# Fitting a minibinder to a DUF6314 domain

A phenylalanine on one of the target's strands lay between two parts of the starting binder, touched by a strand and a helix alike. The target was a DUF6314 domain-containing protein from a Chlamydiia bacterium, and the minibinder had 87 residues. Nothing was assayed: all structures and binding effects were computed.

Target sequence: MKAEDLVGEWKISRTVRSPDGKAQGSMQGVGHFRPLEKNQLLYEEELWHQTEQKAHFRARKWYRYEFLTDRVSIYFHNEEKGRLFLTIPLSEMRGEAMCNQDQYILTWEWRSKSCYLTRYLIRGPKKNTLIESECIR

Starting binder: QDETESEPDVQLRVSEESLEKLANGEPDSIIEIKSTGHFDFDLSELDALIELIRKKKVSPEEAKEFLAAAIIGGDFEEAIEEIEKLQ

In silico complex, binder last:
């Protein structure tokens, strides 16, 4: 996984479910990787969910990706320097972090120049969630 | 210096028009969330909360309070329990 391979817009199809397979919903949207600094990309995403009552839920999120020789570090991003979220060793394409009492496990699957998949497994006292994203362009 | 709460990780934005639509059970309200930190939740709980806002006929102000408690407070179960207690 290289920074130049990610630059640009991606269409995102996202599903949320429990690890035992119970559906919890889906979202659709777009993500963008933009050059920020040497070996860094700004990632922005906007995802939509529509309730059965036709209320529209719009979620926006930002990350900063830093590409190193053997790993990618992902930071929360705002107007100021964000904190480290997690690091993905390129040999494994899997990273994990603890946030408060919740464990986050992120897996990347690089399919082609136009398709990648992500999987977040989130486990904690009140959380037991699997978030899968198919990102295409 | 209070550095532990320097910036909110999750921000909720919903217009007065959208709150009125939610309270009246009308379609096409927009609920916006901006996150610079961890943000995840069970979408079925969100759907349930939106239905209860309509069903209990809460005011626009109450609807905003329940949404904020669930989304910013991070406790959908508590928000759902509280709104279910309303007559």
């Amino acid at each position: 996984m290289k920074a130049e391979d990610l630059v640009g817009e991606w269409k995102i199809s996202r599903t949320v479910r429990s690890p035992d397979g119970k559906a919890q919903g889906s979202m659709q949207g777009v993500g963008h990787f933009r050059p920020l600094e040497k070996n860094q990309l700004l990632y922005e995403e906007e995802l939509w969910h529509q309730t059965e009552q036709k209320a529209h839920f719009r979620a926006r999120k930002w990350y900063r990706y830093e590409f190193l020789t053997d790993r990618v570090s992902i930071y929360f991003h705002n107007e100021e320097k964000g904190r480290l979220f997690l690091t993905i060793p390129l040999s494994e394409m899997r990273g994990e972090a603890m946030c408060n009492q919740d464990q986050y496990i992120l897996t990347w699957e690089w399919r082609s120049k136009s398709c990648y998949l992500t999987r977040y497994l989130i486990r904690g006292p009140k959380k037991n969630t699997l978030i899968e994203s198919e990102c295409i362009r | 210096q209070d550095e532990t709460e320097s910036e909110p990780d999750v921000q909720l934005r919903v217009s007065e028009e959208s709150l009125e639509k939610l309270a009246n059970g009308e379609p096409d309200s927009i609920i916006e969330i901006k996150s610079t930190g961890h943000f995840d939740f069970d979408l079925s709980e969100l759907d349930a909360l939106i239905e209860l806002i309509r069903k209990k006929k809460v005011s626009p102000e109450e609807a905003k309070e329940f949404l904020a408690a669930a989304i910013i407070g991070g406790d959908f179960e508590e928000a759902i329990e509280e709104i279910e207690k309303l007559q």

The binder's second strand paired with target H56, R58 and R60 through backbone hydrogen bonds. A loop then passed target F76 and Y104 and led into the third helix, beside that phenylalanine, F57. Each design carried one binder mutation and was compared with the incumbent, the best design so far.

## Design 1: G74→E

Binder G74, in a loop, had no lasting target contact. Predicted binding after G74→E was much weaker. The glutamate formed a salt bridge with target K61 and a backbone hydrogen bond to K127, but the binder sat differently. The loop may have needed glycine's flexibility.

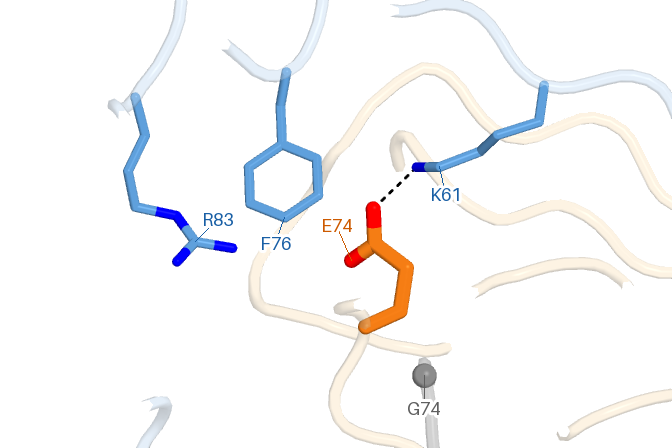
G74→E near target K61, F76 and R83, with the old binder overlaid on the new pose, the old residue gray, the new orange and target residues blue. Throughout, dashed lines are the polar contacts of just the one model drawn; a bond that most other predictions lack is treated as absent in the text.

## Design 2: L46→M

Binder L46, in the third helix, rested against target F57. L46→M was predicted to be an improvement, and this design became the incumbent. Methionine kept the contact, while binder I50 gained target A55 and binder S44 lost its backbone hydrogen bond to target Q24. The flexible, unbranched chain perhaps let the helix settle more comfortably against the ring.

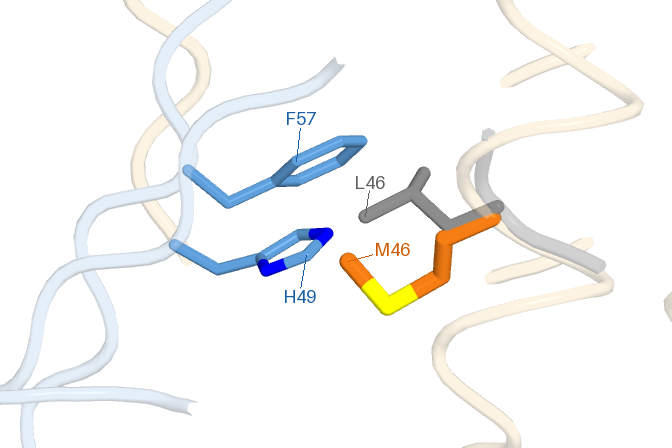
L46→M beside target H49 and F57.

## Design 3: S44→K

Binder S44, in the same helix, now only grazed target Q24. With S44→K in place, the modelled binder fell far short of the incumbent. Lysine found no stable partner, and the pose changed. The contacts offered no clear cause.

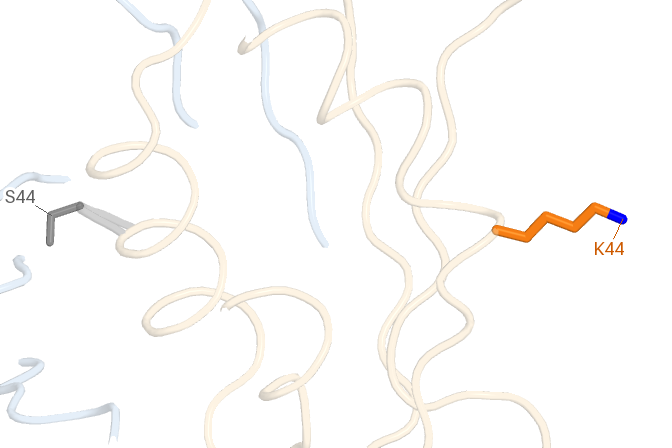
S44→K, with the old binder overlaid on the new pose and no target residue near enough to draw.

## Design 4: I33→M

Binder I33, in the pairing strand, made backbone hydrogen bonds with target R58 and R60. Predicted engagement by the I33→M variant waned. Both bonds survived, and methionine reached target F57. Isoleucine's β-branched shape, well suited to strands, may have mattered more than the added contact.

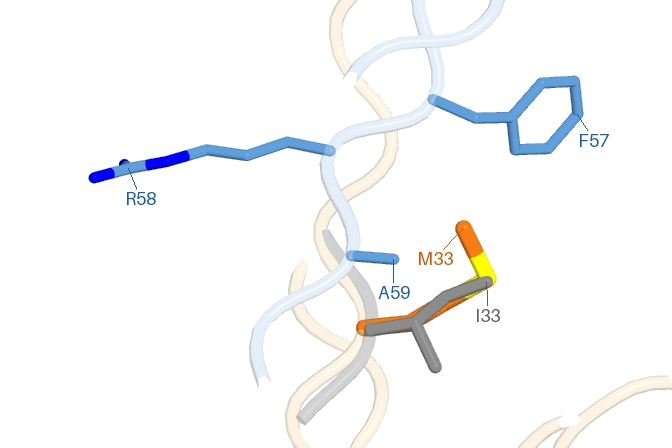
I33→M beside target F57, R58 and A59.

## Design 5: E32→Y

Binder E32, also in that strand, lay against target R58 and formed a salt bridge with it. As long as E32→Y was included, the binder was expected to trail the incumbent badly. Tyrosine still touched the arginine, but the pose shifted, plausibly because the charge pairing was gone.

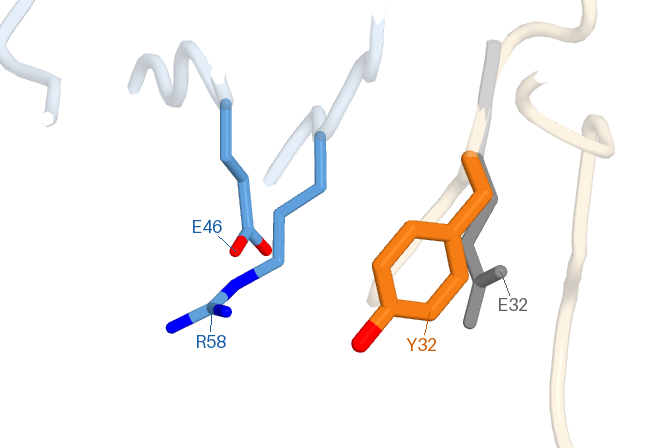
E32→Y with target E46 and R58.

## Design 6: E7→A

Binder E7, in the first helix, had hydrogen-bonded to target N78 at the start but had no persistent contact in the incumbent. Computed binding after E7→A was about the same. Alanine likewise found no partner, suggesting that the glutamate had contributed little.

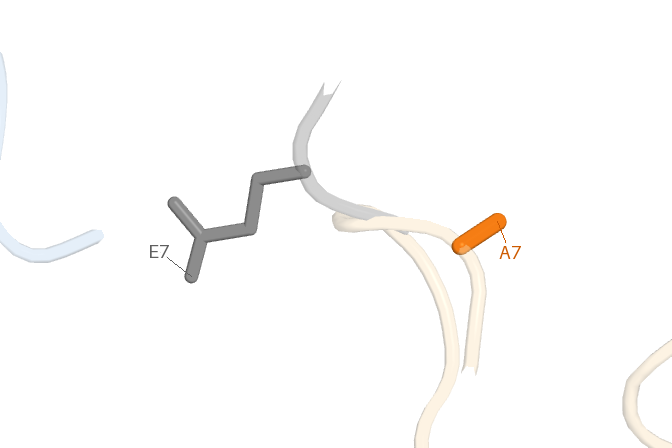
E7→A, with the old binder overlaid on the new pose and no target residue within drawing range.

## Design 7: L43→Y

Binder L43, in the third helix, nestled among target V16, Q24, G25, S26 and H49. L43→Y was a predicted setback. Tyrosine touched G25, M27 and H49 but left the other three. Elsewhere some contacts formed, while binder I30 and E32 lost their packing against target W48 and R58. The ring was probably too bulky to sit as leucine had.

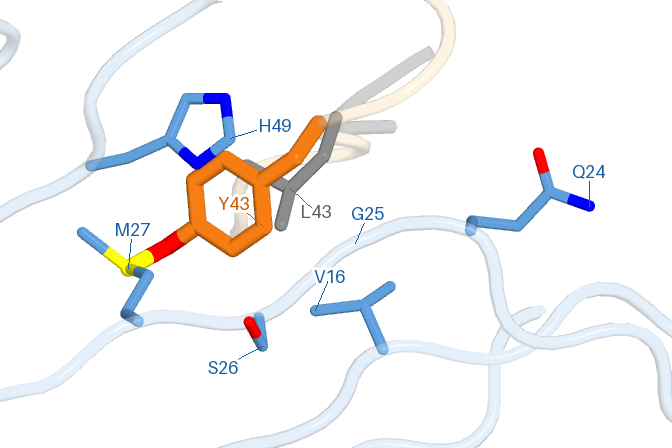
L43→Y among target V16, Q24, G25, S26, M27 and H49.

## Design 8: D28→Q

Binder D28, in the loop before the pairing strand, hydrogen-bonded to target H56 and, backbone to backbone, to K54. With D28→Q in place, the model put the binder far behind the incumbent. Glutamine retained both interactions, so the contacts did not explain the loss.

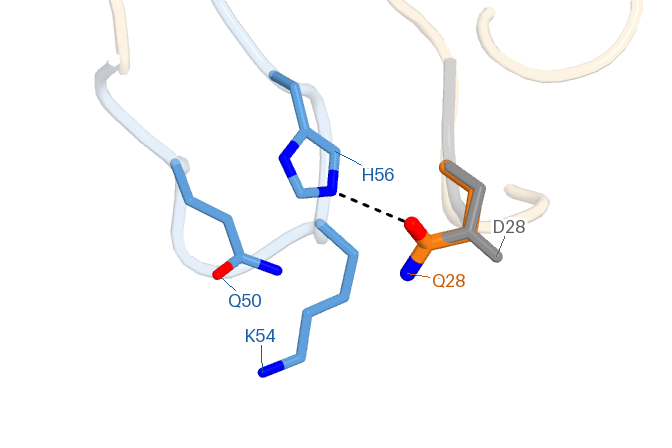
D28→Q near target Q50, K54 and H56.

## Design 9: E32→L

Binder E32 supplied both packing and an opposite charge to target R58. Modelled engagement by the E32→L variant fell sharply. Like tyrosine, leucine preserved the packing, lost the salt bridge and changed the pose. Two different uncharged replacements thus pointed to the charge as the important feature.

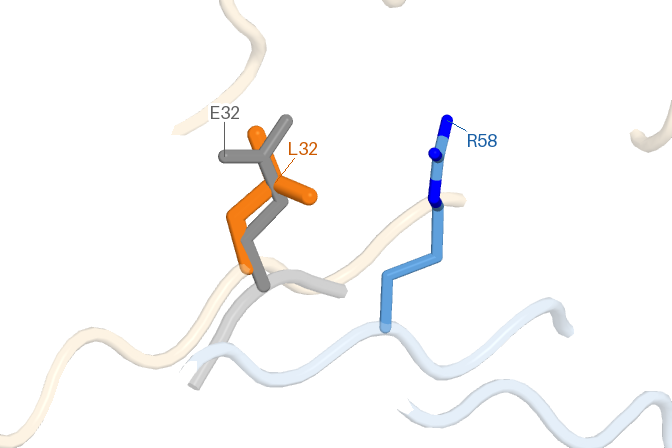
E32→L beside target R58.

## Design 10: D28→N

Binder D28 linked its loop to target K54 and H56. So long as it carried D28→N, the binder was predicted to track the incumbent closely. Asparagine kept the backbone bond to K54 but lost the bond to H56. Set beside glutamine, this suggested that a short side chain mattered more than the charge or the H56 bond.

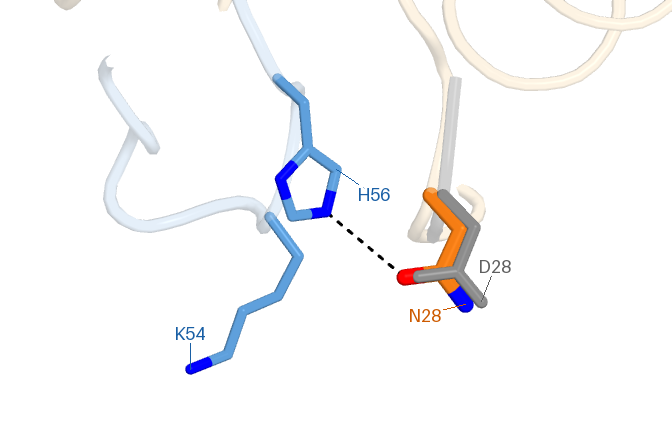
D28→N with target K54 and H56.

## Design 11: E7→M

Binder E7 had no regular partner on the target. Predicted binding after E7→M was essentially unchanged. Methionine gained none either, so its hydrophobic chain apparently had nothing to settle against.

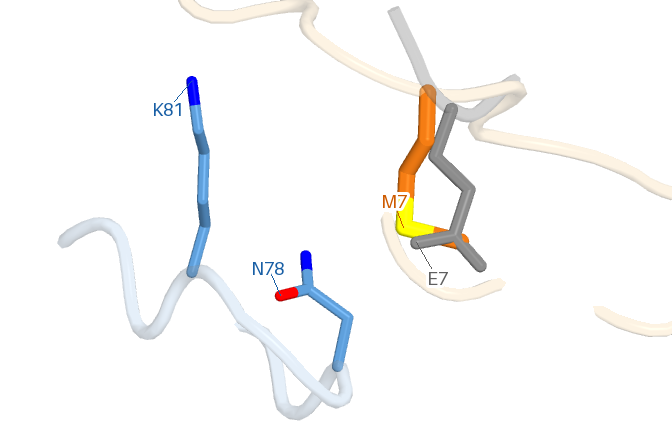
E7→M near target N78 and K81.

## Design 12: I50→L

Binder I50, in the third helix, touched target T51, A55 and F57. I50→L was predicted to be a major setback. Leucine kept only T51. Binder F41 gained target F57, but binder I30 left target W48, and binder D47 lost its hydrogen bond to target H49 and approached the like-charged E52. Moving a single branch probably unseated the helix.

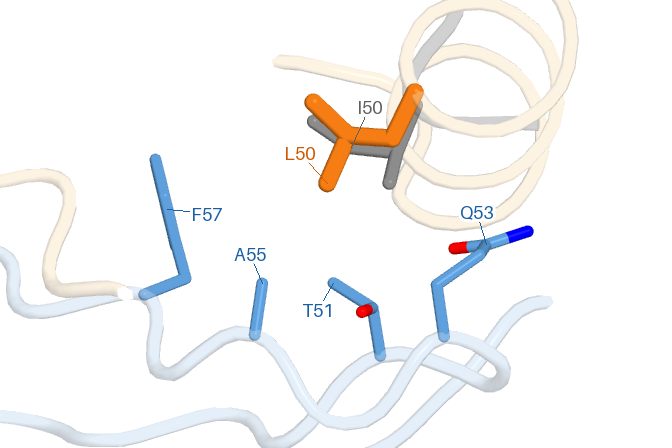
I50→L beside target T51, Q53, A55 and F57.

## Design 13: E7→Q

Binder E7 carried a negative charge but held no target residue consistently. With E7→Q in place, the modelled binder roughly matched the incumbent. Glutamine also stayed free, further evidence that this position was permissive.

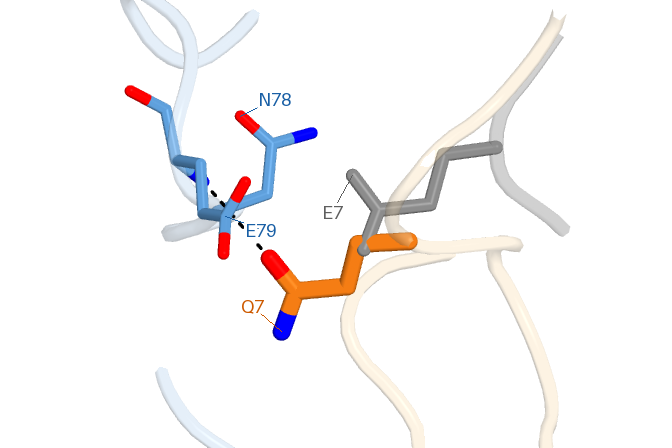
E7→Q near target N78 and E79, with the old binder overlaid on the new pose.

## Design 14: I33→V

Binder I33 paired through its backbone with target R58 and R60. Computed engagement by the I33→V variant declined. Valine kept those bonds and touched target F57, as did binder F39 and F41, while binder S44 met target Q24. However, binder I50 lost target A55 and F57. Since valine is also β-branched, the position seemed to need isoleucine's size as well as its shape.

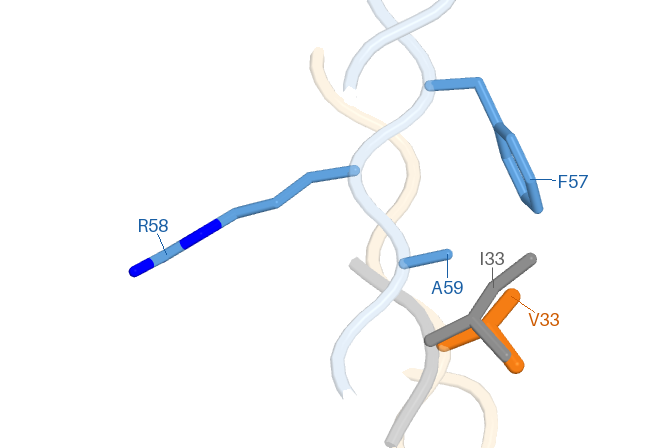
I33→V beside target F57, R58 and A59.

## Design 15: G37→N

Binder G37, in the loop after the pairing strand, brushed target K61 and F76. As long as G37→N was present, the binder was expected to do far worse than the incumbent. Asparagine lay against target N78 in an altered pose. The loop may have lacked room for a side chain, or required backbone angles that favor glycine.

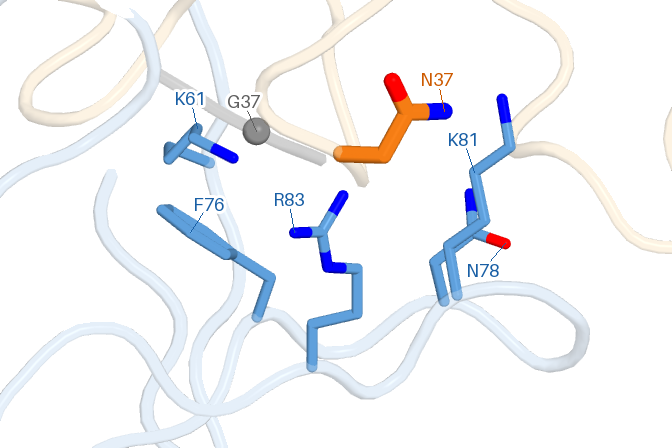
G37→N among target K61, F76, N78, K81 and R83.

## Design 16: D75→E

Binder D75, in a loop, formed a salt bridge with target K126. Predicted binding after D75→E was about the same. The longer glutamate held no lasting contact, implying that this bridge was dispensable.

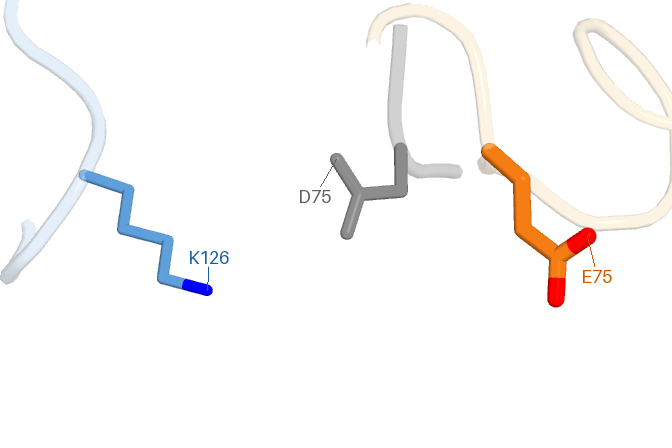
D75→E near target K126.

## Design 17: H38→P

Binder loop residue H38 lay against target F76, F85, C99 and Y104. H38→P was a predicted improvement and was kept. Proline gave up F85 but retained the other three. Its nonpolar ring probably suited this largely aromatic patch and may have stiffened the loop.

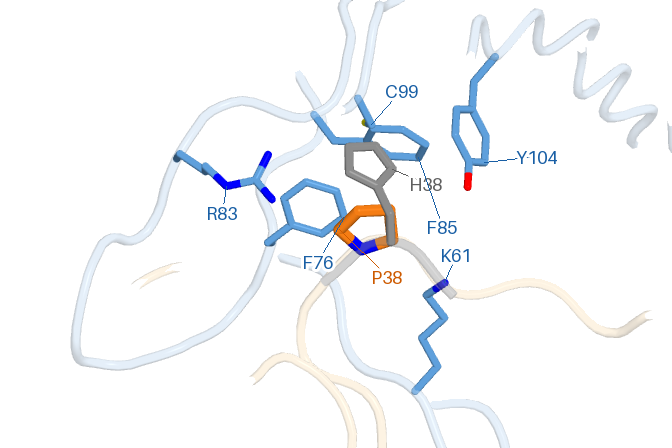
H38→P among target K61, F76, R83, F85, C99 and Y104.

## What the predictions favored

The best design combined L46→M and H38→P and was predicted to bind better than the starting binder.

Final binder: QDETESEPDVQLRVSEESLEKLANGEPDSIIEIKSTGPFDFDLSEMDALIELIRKKKVSPEEAKEFLAAAIIGGDFEEAIEEIEKLQ

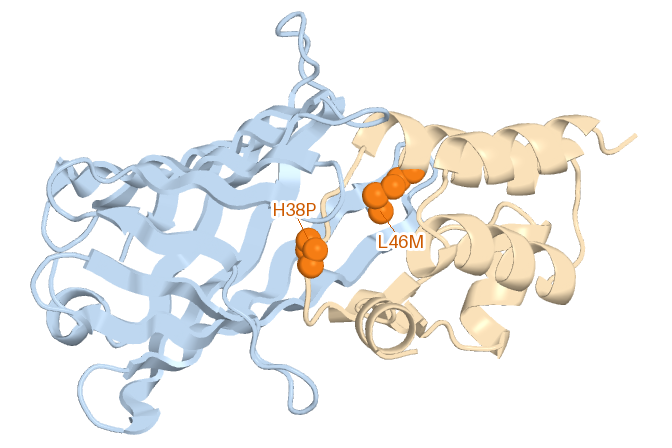
The whole final complex, with the target pale blue, the binder pale orange and side chains that differ from the start as orange spheres.

The predictions favored a binder strand paired along target H56, R58 and R60, with an acidic E32 facing R58 and isoleucine at binder position 33. Beside it, they favored a closely fitted hydrophobic face on the third helix: L43 against target V16, Q24 to M27 and H49, M46 against F57, and I50 against T51, A55 and F57. In the binder's loops, they preferred proline at 38 against target F76, C99 and Y104, glycine at 37 and 74, and a short aspartate or asparagine at 28. Binder position 7 tolerated every replacement tried, and 75 accepted either acid.

The changes to avoid, by these predictions, were removing the charge at binder position 32, replacing either glycine, lengthening residue 28, placing lysine at 44 or tyrosine at 43, and exchanging I33 or I50 for similar hydrophobic residues. An added contact did not by itself improve predicted binding, and preserving the fit of the strand and helix appeared to count for more.